A nanobody against a DUF2383 domain-containing protein

The surface covered by the binder in this study is a helical patch on a DUF2383 domain-containing protein from an unclassified Variovorax. Acidic and neutral polar side chains lie there alongside nonpolar ones. The binder is a nanobody, and each round tests substitutions on the working design, the best one so far. All structures and binding outcomes here are computational predictions, not assay results.

Target sequence: MNNSQNQELHAVLKRFDPDTLVETVRELGEDWAKANSSASSLEETRKTLLAKLTREYMNNGLRSGAAGERAKSVSVSSAEQSALADERYEQHLDLMVQAREYSDITRVRYDMGKMRLELMRSQMATVRQEMSFSRFAT

Starting nanobody: EVQLVESGGGLVQPGGSLRLSCTASGMDTYPLIMGWYRQAPGNQRELAATIKLLGKTNYADSVKGRFTISRDKNTVYLQMNSLKPEDTAVYYCHLLAYSPGRGTLDYWGQGTQVTVSS

Modelled complex:
């Protein structure tokens, strides 16, 4: 009875390797934290980049002509349309999408690691309860 | 501070192979894009290959089928096969990363010489 229960406990420990599993799940959590930080920062700064590019296009209109100050003939709406089409803005959007997609994948990996930790805890608790009942059944 | 450590360059005969590696350190996030650019004497620096976090690759036409880029988080590798004298250049590791508060930043390695000669 005690030998059979010890073998069951050793099988659970061998199946999960608790020290390695805990370290793996910690690493997965850190990976997600880094990925999410990058994605959030890109998302939070998108409008700031658009504003900077719009101002750049308005300033270029100001500098451009012998007719002088063209900035008053360049509407904010026209400058914003140019900024939306700018390669720098397109690159930011592409990086934003990639960063969010990677963050979502790393979250799934972390969630699956946590589920594996919970399975290990559940199987160990079952073995401990069986050991307790075996003692009283005698 | 961000540091790029490149290795794997050298002298090789035509048809030979080399593997370059580059590891980024000192970063709180993984680089969004990593890759290799090259510069032959008297020429402008040009793209050789890039790889995104999810593994999507982009190759210059001149190296397609001969070079293979791969990545493990903050380390990038370039396997260069069937090397030609035209591949002789300084190869620079490049990464594009996002830093909160500082925006998108480019980082360049110091360069490693690859020489292909008979």
């Amino acid at each position: 009875m005690n030998n059979s229960q010890n073998q069951e406990l050793h099988a659970v420990l061998k199946r999960f390797d608790p020290d390695t599993l805990v370290e793996t799940v910690r690493e997965l959590g850190e990976d997600w934290a880094k990925a999410n930080s990058s994605a959030s920062s890109l998302e939070e700064t998108r409008k700031t980049l658009l504003a900077k590019l719009t101002r750049e296009y308005m300033n270029n209109g100001l500098r451009s002509g012998a007719a002088g100050e063209r900035a008053k003939s360049v509407s904010v709406s026209s400058a914003e349309q140019s900024a939306l089409a700018d390669e720098r803005y397109e690159q930011h959007l592409d990086l934003m999408v990639q960063a969010r997609e990677y963050s979502d994948i790393t979250r799934v990996r972390y969630d699956m690691g946590k589920m594996r930790l919970e399975l290990m805890r559940s199987q160990m608790a079952t073995v401990r309860q069986e050991m307790s009942f075996s003692r009283f059944a005698t | 501070e961000v540091q790029l450590v490149e290795s794997g360059g050298g002298l090789v005969q035509p048809g030979g192979s080399l593997r370059l590696s580059c590891t980024a350190s000192g970063m709180d996030t993984y680089p969004l894009i990593m890759g290799w650019y090259r510069q032959a004497p008297g020429n402008q620096r040009e793209l050789a290959a890039t790889i995104k976090l999810l593994g999507k690759t982009n190759y210059a036409d001149s190296v397609k089928g001969r070079f293979t880029i791969s990545r493990d988080k903050n380390t990038v590798y370039l396997q260069m096969n069937s090397l030609k004298p035209e591949d002789t250049a300084v190869y620079y590791c490049h990464l594009l990363a996002y830093s909160p508060g500082r925006g998108t930043l480019d980082y360049w390695g110091q360069g490693t010489q690859v020489t292909v000669s008979s």

Numbering runs sequentially along each chain and follows no antibody scheme. Substitutions are always in the binder, which begins without a reliably modelled position on the target.

In round 1, the predicted effect of Leu54Asp/Leu96Ile is to reduce binding. The pair puts a charge in CDR2 and a beta-branched side chain in CDR3. Neither the start nor the variant can be placed with confidence, so contacts cannot explain the loss.

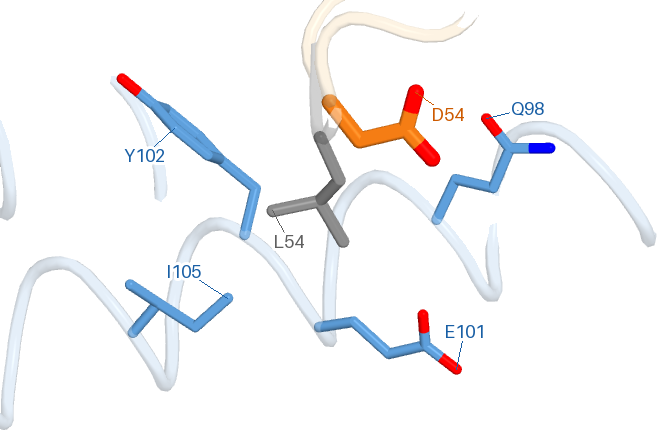
Leu54Asp near target Gln98, Glu101, Tyr102 and Ile105, with the old side chain gray, the new one orange and target residues blue. Throughout, dashed lines are the polar contacts of just the one model drawn; the text follows the consensus of the predictions, so the two can differ.

For Lys52His/Leu53Phe, in round 2, predicted binding is lower. Two flexible CDR2 side chains give way to rings, and the complex remains too uncertain to show a cause.

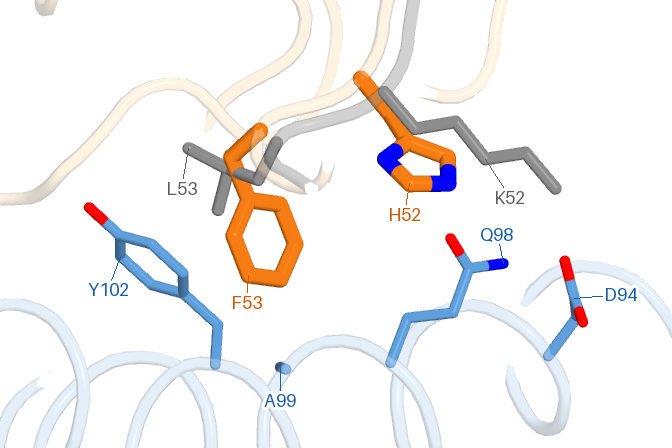
Lys52His/Leu53Phe with target Asp94, Gln98, Ala99 and Tyr102.

Round 3 brings Asp28Ser/Leu96Asn, which leaves predicted binding about the same. The variant can be placed, but Ser28 in CDR1 only grazes target Lys34, and Asn96 in CDR3 only grazes target Leu95. The pair is not kept.

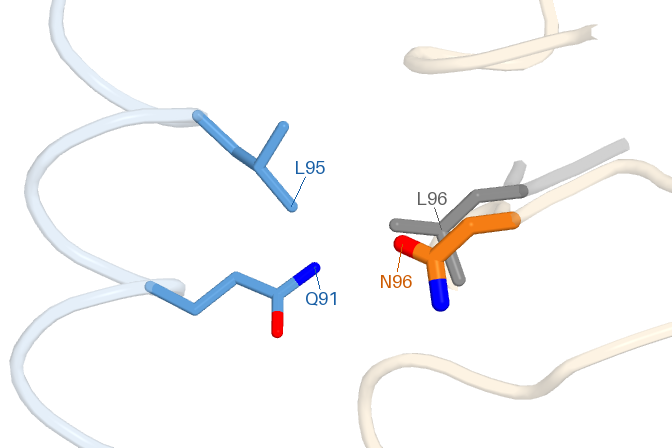
Leu96Asn with target Gln91 and Leu95.

The Leu32Ile/Leu54Lys variant of round 4 is expected to bind worse. It reshapes a nonpolar CDR1 side chain and adds a positive charge to CDR2, with no dependable interface to interpret.

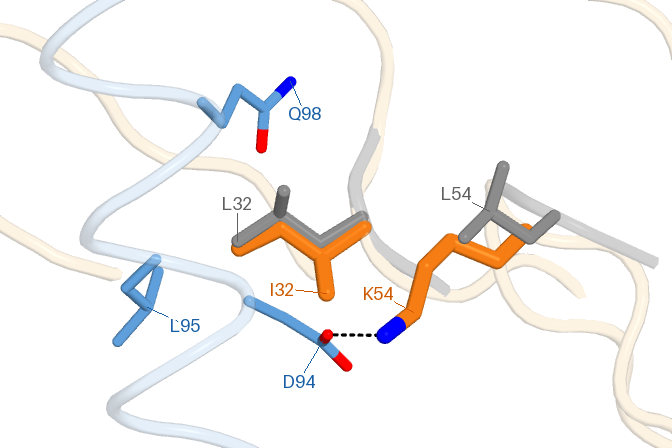
Leu32Ile/Leu54Lys with target Asp94, Leu95 and Gln98, the old binder laid onto the new pose.

In round 5, Tyr30His leaves computed binding essentially as it was. The smaller CDR1 ring rests against target Tyr102, but this aromatic contact brings no clear advantage, and the start remains the working design.

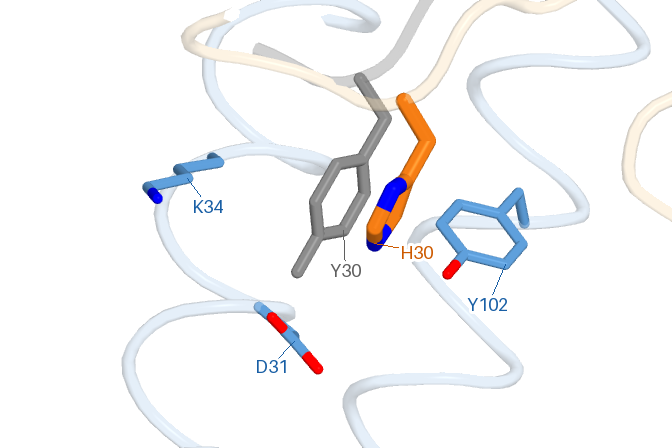
Tyr30His with target Asp31, Lys34 and Tyr102.

For Pro31Ile, in round 6, predicted binding is higher, and the variant becomes the working design. The nanobody now takes a defined position, although Ile31 itself makes no lasting contact with the target. Proline restricts the backbone and lacks an amide hydrogen, so its removal may help indirectly by letting CDR1 change shape.

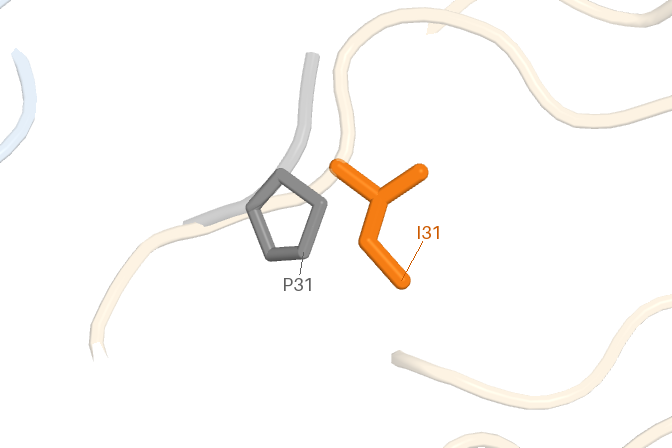
Pro31Ile, with no target residue close enough to be drawn.

Round 7 turns to Tyr30Leu/Leu53Phe, which hurts predicted binding. In the working design, Tyr30 lies against target Ala35 and Tyr102, while binder Leu53 meets the same tyrosine and has a backbone hydrogen bond with target Gln98. The variant loses this defined arrangement, and either substitution could be responsible.

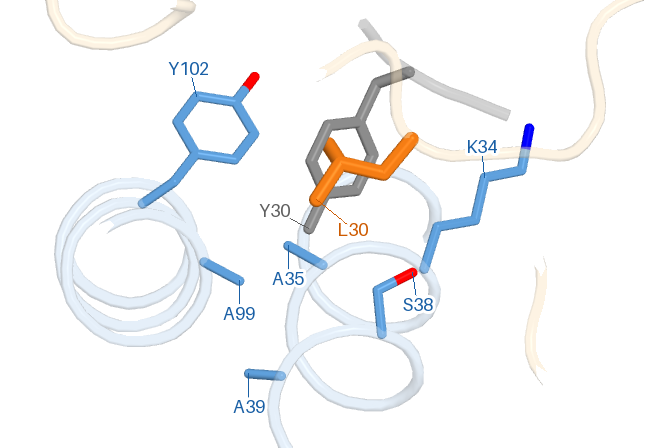
Tyr30Leu with target Ala35, Ser38 and Tyr102.

The Gly55Leu/Thr104Ser variant of round 8 is predicted to bind worse, and its placement is uncertain. Beforehand, Gly55 in CDR2 has no stable contact, and Thr104 in CDR3 only brushes target Gln91 and Leu95. So little contact does not explain the loss, though CDR2 may need the backbone freedom of glycine.

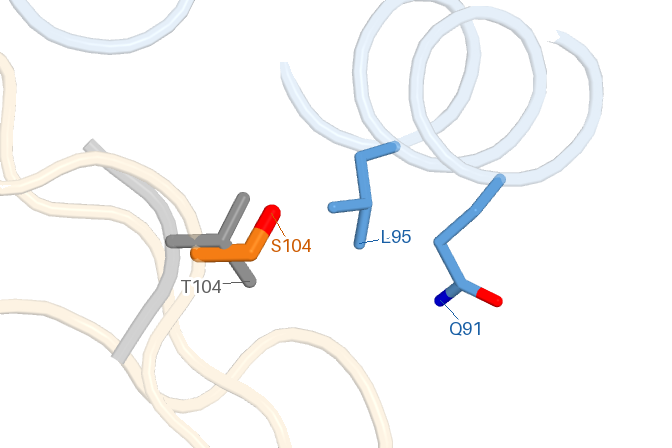
Thr104Ser with target Gln91 and Leu95.

In round 9, the effect of Leu53Phe alone is to reduce predicted binding sharply. Leucine's contacts with target Tyr102 and Gln98 give way to a poorly defined complex. Both side chains are hydrophobic, which suggests a problem of shape: a rigid phenyl ring may be too bulky beside the target tyrosine.

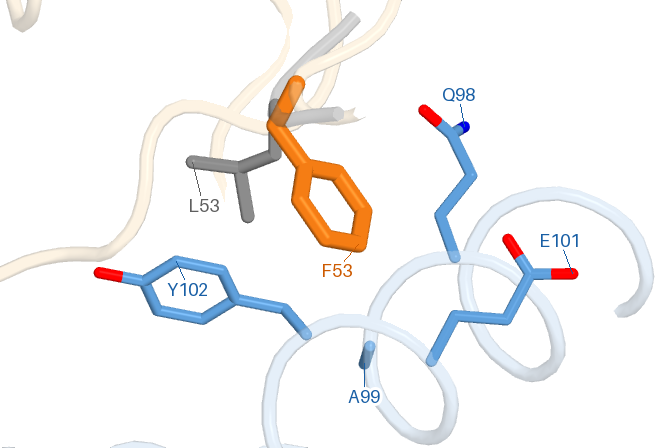
Leu53Phe with target Gln98, Ala99, Glu101 and Tyr102.

For Lys52Arg/Leu54Gly, in round 10, computed binding is far lower. Binder Lys52 ordinarily forms a salt bridge with target Asp94 and leans on Gln98, while binder Leu54 covers target Glu101, Tyr102 and Ile105. The variant has no settled position. Arginine preserves the charge but alters its geometry, and glycine removes a whole packing side chain. Either change, or both, could account for the loss.

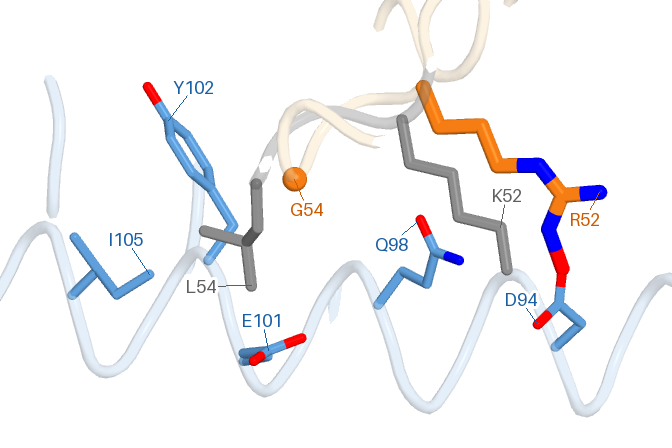
Lys52Arg/Leu54Gly with target Asp94, Gln98, Glu101, Tyr102 and Ile105.

Round 11 concerns Tyr30Phe/Leu53Pro, which weakens predicted binding. Both original residues flank target Tyr102, and neither replacement can be placed reliably. Phenylalanine only removes a hydroxyl, whereas proline constrains the backbone where it bonds to target Gln98. Proline is thus the likelier cause, although it is not tested alone.

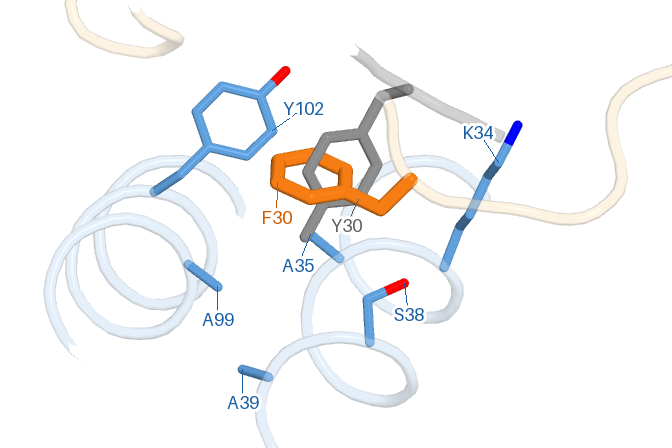
Tyr30Phe with target Ala35, Ser38 and Tyr102.

The Ile33Pro variant of round 12 is expected to bind worse. Ile33 in CDR1 makes a hydrophobic contact with target Leu95, and with proline the complex becomes ill defined. The substitution plausibly both removes packing and disturbs the backbone.

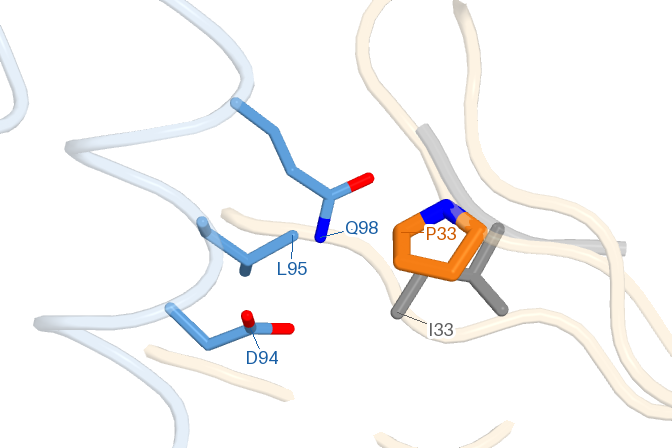
Ile33Pro with target Asp94, Leu95 and Gln98.

In round 13, what Lys52Leu does is cut predicted binding severely. Lysine's salt bridge to target Asp94 and its contact with target Gln98 disappear along with any well-defined complex. A purely nonpolar side chain probably suits this spot poorly, since it offers no partner to the neighbouring carboxylate.

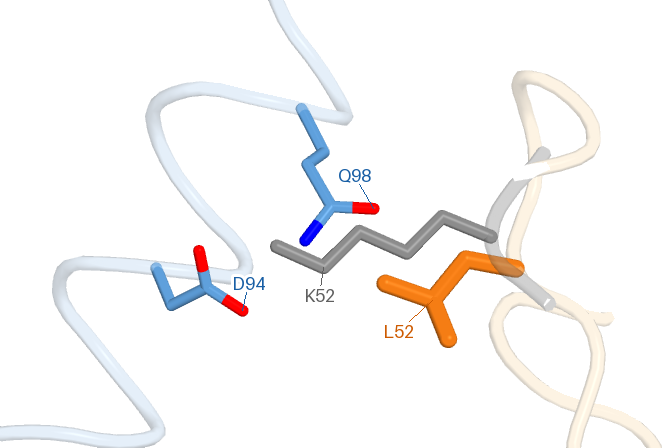
Lys52Leu with target Asp94 and Gln98.

For Pro100Gly, in round 14, modelled binding is lower. Pro100 in CDR3 sits against target Ser41, whereas the glycine variant finds no dependable position. Losing the ring may cost both contact surface and loop rigidity.

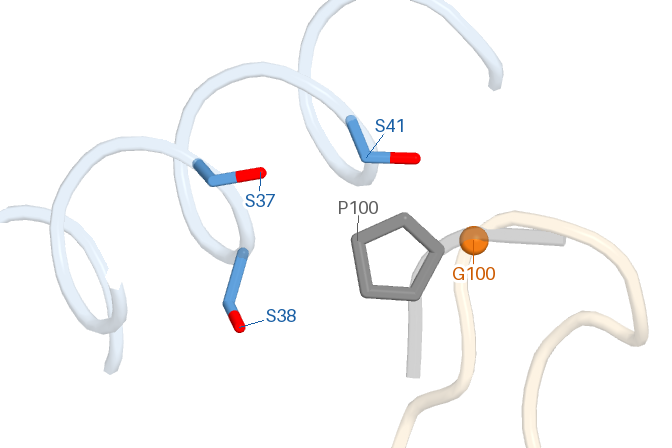
Pro100Gly with target Ser37, Ser38 and Ser41.

Round 15 takes up Tyr30Phe/Pro100Lys, which leaves predicted binding about level. Phe30 keeps the contacts with target Ala35 and Tyr102 and adds Lys34 and Ser38, and binder Thr29 gains a backbone hydrogen bond with target Lys34. Lys100, however, scarcely reaches target Ser41, and binder Ile33 and Leu96 lose their respective contacts with target Leu95 and Gln91. Gains and losses appear to cancel, and the working design still carries only Pro31Ile.

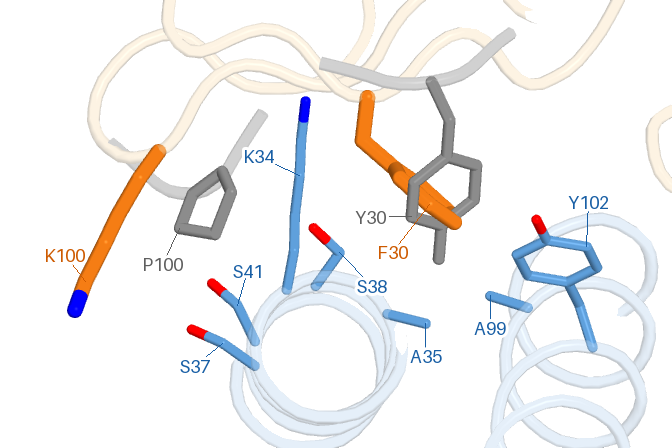
Tyr30Phe/Pro100Lys with target Lys34, Ala35, Ser38, Ser41 and Tyr102.

The Tyr30Asn/Leu53Ala variant of round 16 is predicted to bind far better and becomes the working design. Both smaller residues still touch target Tyr102, and Asn30 now forms a hydrogen bond to the backbone of target Ala35. Target Ser38 gains a hydrogen bond with binder Thr29 and a backbone one with binder Tyr98, while binder Pro100 meets target Ser37.

There are losses too: the bond from binder position 53 to target Gln98, the salt bridge from binder Lys52, and the packing of binder Ile33 and Leu96 against target Leu95 and Gln91. Less bulk around target Tyr102 may let the loops settle nearer target Ser38, but neither substitution can be credited separately.

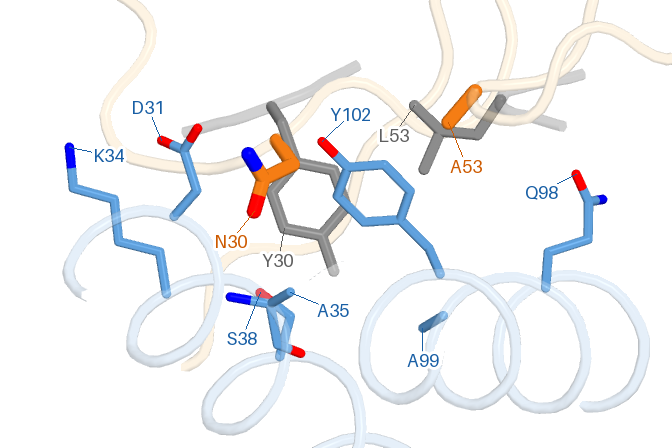
Tyr30Asn/Leu53Ala with target Ala35, Ser38, Gln98 and Tyr102.

In round 17, the effect of Asn30Tyr/Lys52Ser is a large fall in predicted binding, with no reliable placement. Tyrosine restores bulk where asparagine bonds to target Ala35, and serine may be too short to replace lysine against target Gln98. Their shares in the loss are unresolved, and both are discarded.

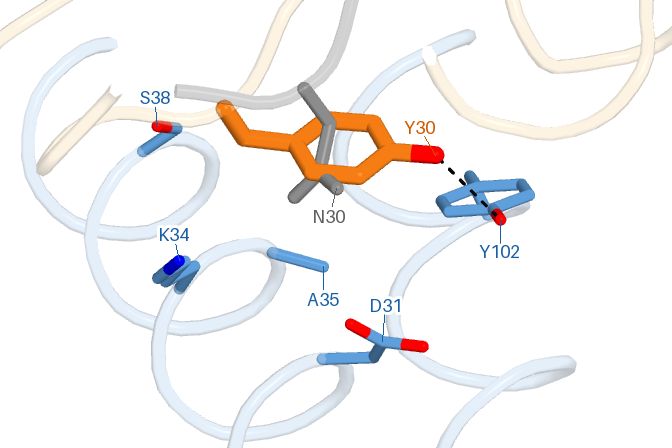
Asn30Tyr with target Lys34, Ala35, Ser38 and Tyr102.

For Leu32Asn/Lys52Asn, in round 18, predicted binding is higher, and both substitutions are kept. The nanobody shifts on the target. Binder position 32 trades packing against target Leu95 and Ala99 for a backbone hydrogen bond with target Gln98, and binder Ile31 takes over that nonpolar patch. Asn52 retains contact with target Gln98 and forms a hydrogen bond to target Asp94, a natural pairing of amide and carboxylate. Binder Ile33 exchanges target Gln98 for Gln91, while binder Thr29 and Asn30 give up their bonds to target Ser38 and Ala35. The gain belongs to the pair and probably reflects this whole rearrangement.

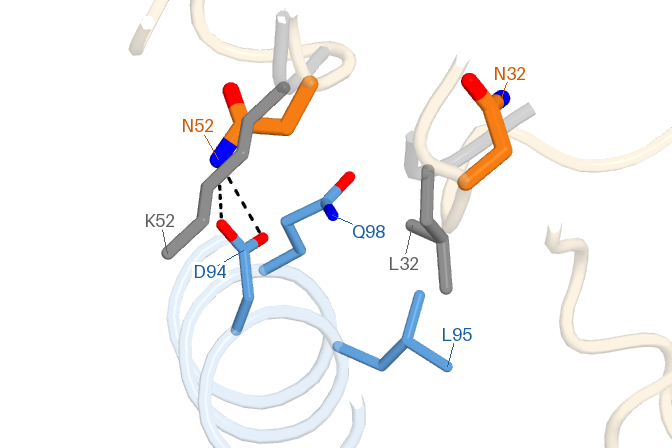
Leu32Asn/Lys52Asn with target Asp94, Leu95 and Gln98, the old binder laid onto the new pose.

The best design overall carries Tyr30Asn/Pro31Ile/Leu32Asn/Lys52Asn/Leu53Ala. It is predicted to bind far better than the start, and its interface is modelled with moderate confidence.

Final nanobody: EVQLVESGGGLVQPGGSLRLSCTASGMDTNINIMGWYRQAPGNQRELAATINALGKTNYADSVKGRFTISRDKNTVYLQMNSLKPEDTAVYYCHLLAYSPGRGTLDYWGQGTQVTVSS

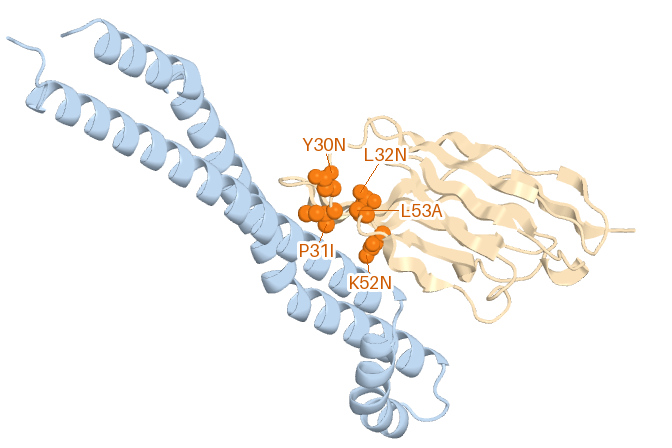
The final complex, with the target pale blue, the binder pale orange and side chains that differ from the start as orange spheres.

The predictions favor a binder that covers target Leu95 and its neighbours Gln91 and Ala99 with aliphatic side chains, here binder Ile31, Ile33 and Leu96, assisted by Thr104. Around this patch they favor hydrogen bonds, from binder Asn52 to target Asp94 and, through the backbone, between binder Asn32 and target Gln98. Tyrosines combine bonding with packing: framework Tyr37 bonds to target Glu87 and Gln91, and CDR3 Tyr98 bonds to target Ser41 while lying against Ser38 and Leu42. Binder Leu47 adds contact with target Glu87, and binder Leu54 with target Gln98 and Glu101. No round varies the two tyrosines or Leu47, so their roles rest on modelled contacts alone.

The predictions also favor compact residues at binder positions 30 and 53 together, although neither is among the main contacts of the final complex. They argue against phenylalanine at 53, leucine at 52, proline at 31 or 33, and glycine at 100. Leu54 seems best retained, since every variant replacing it fares worse, though always in company with another substitution.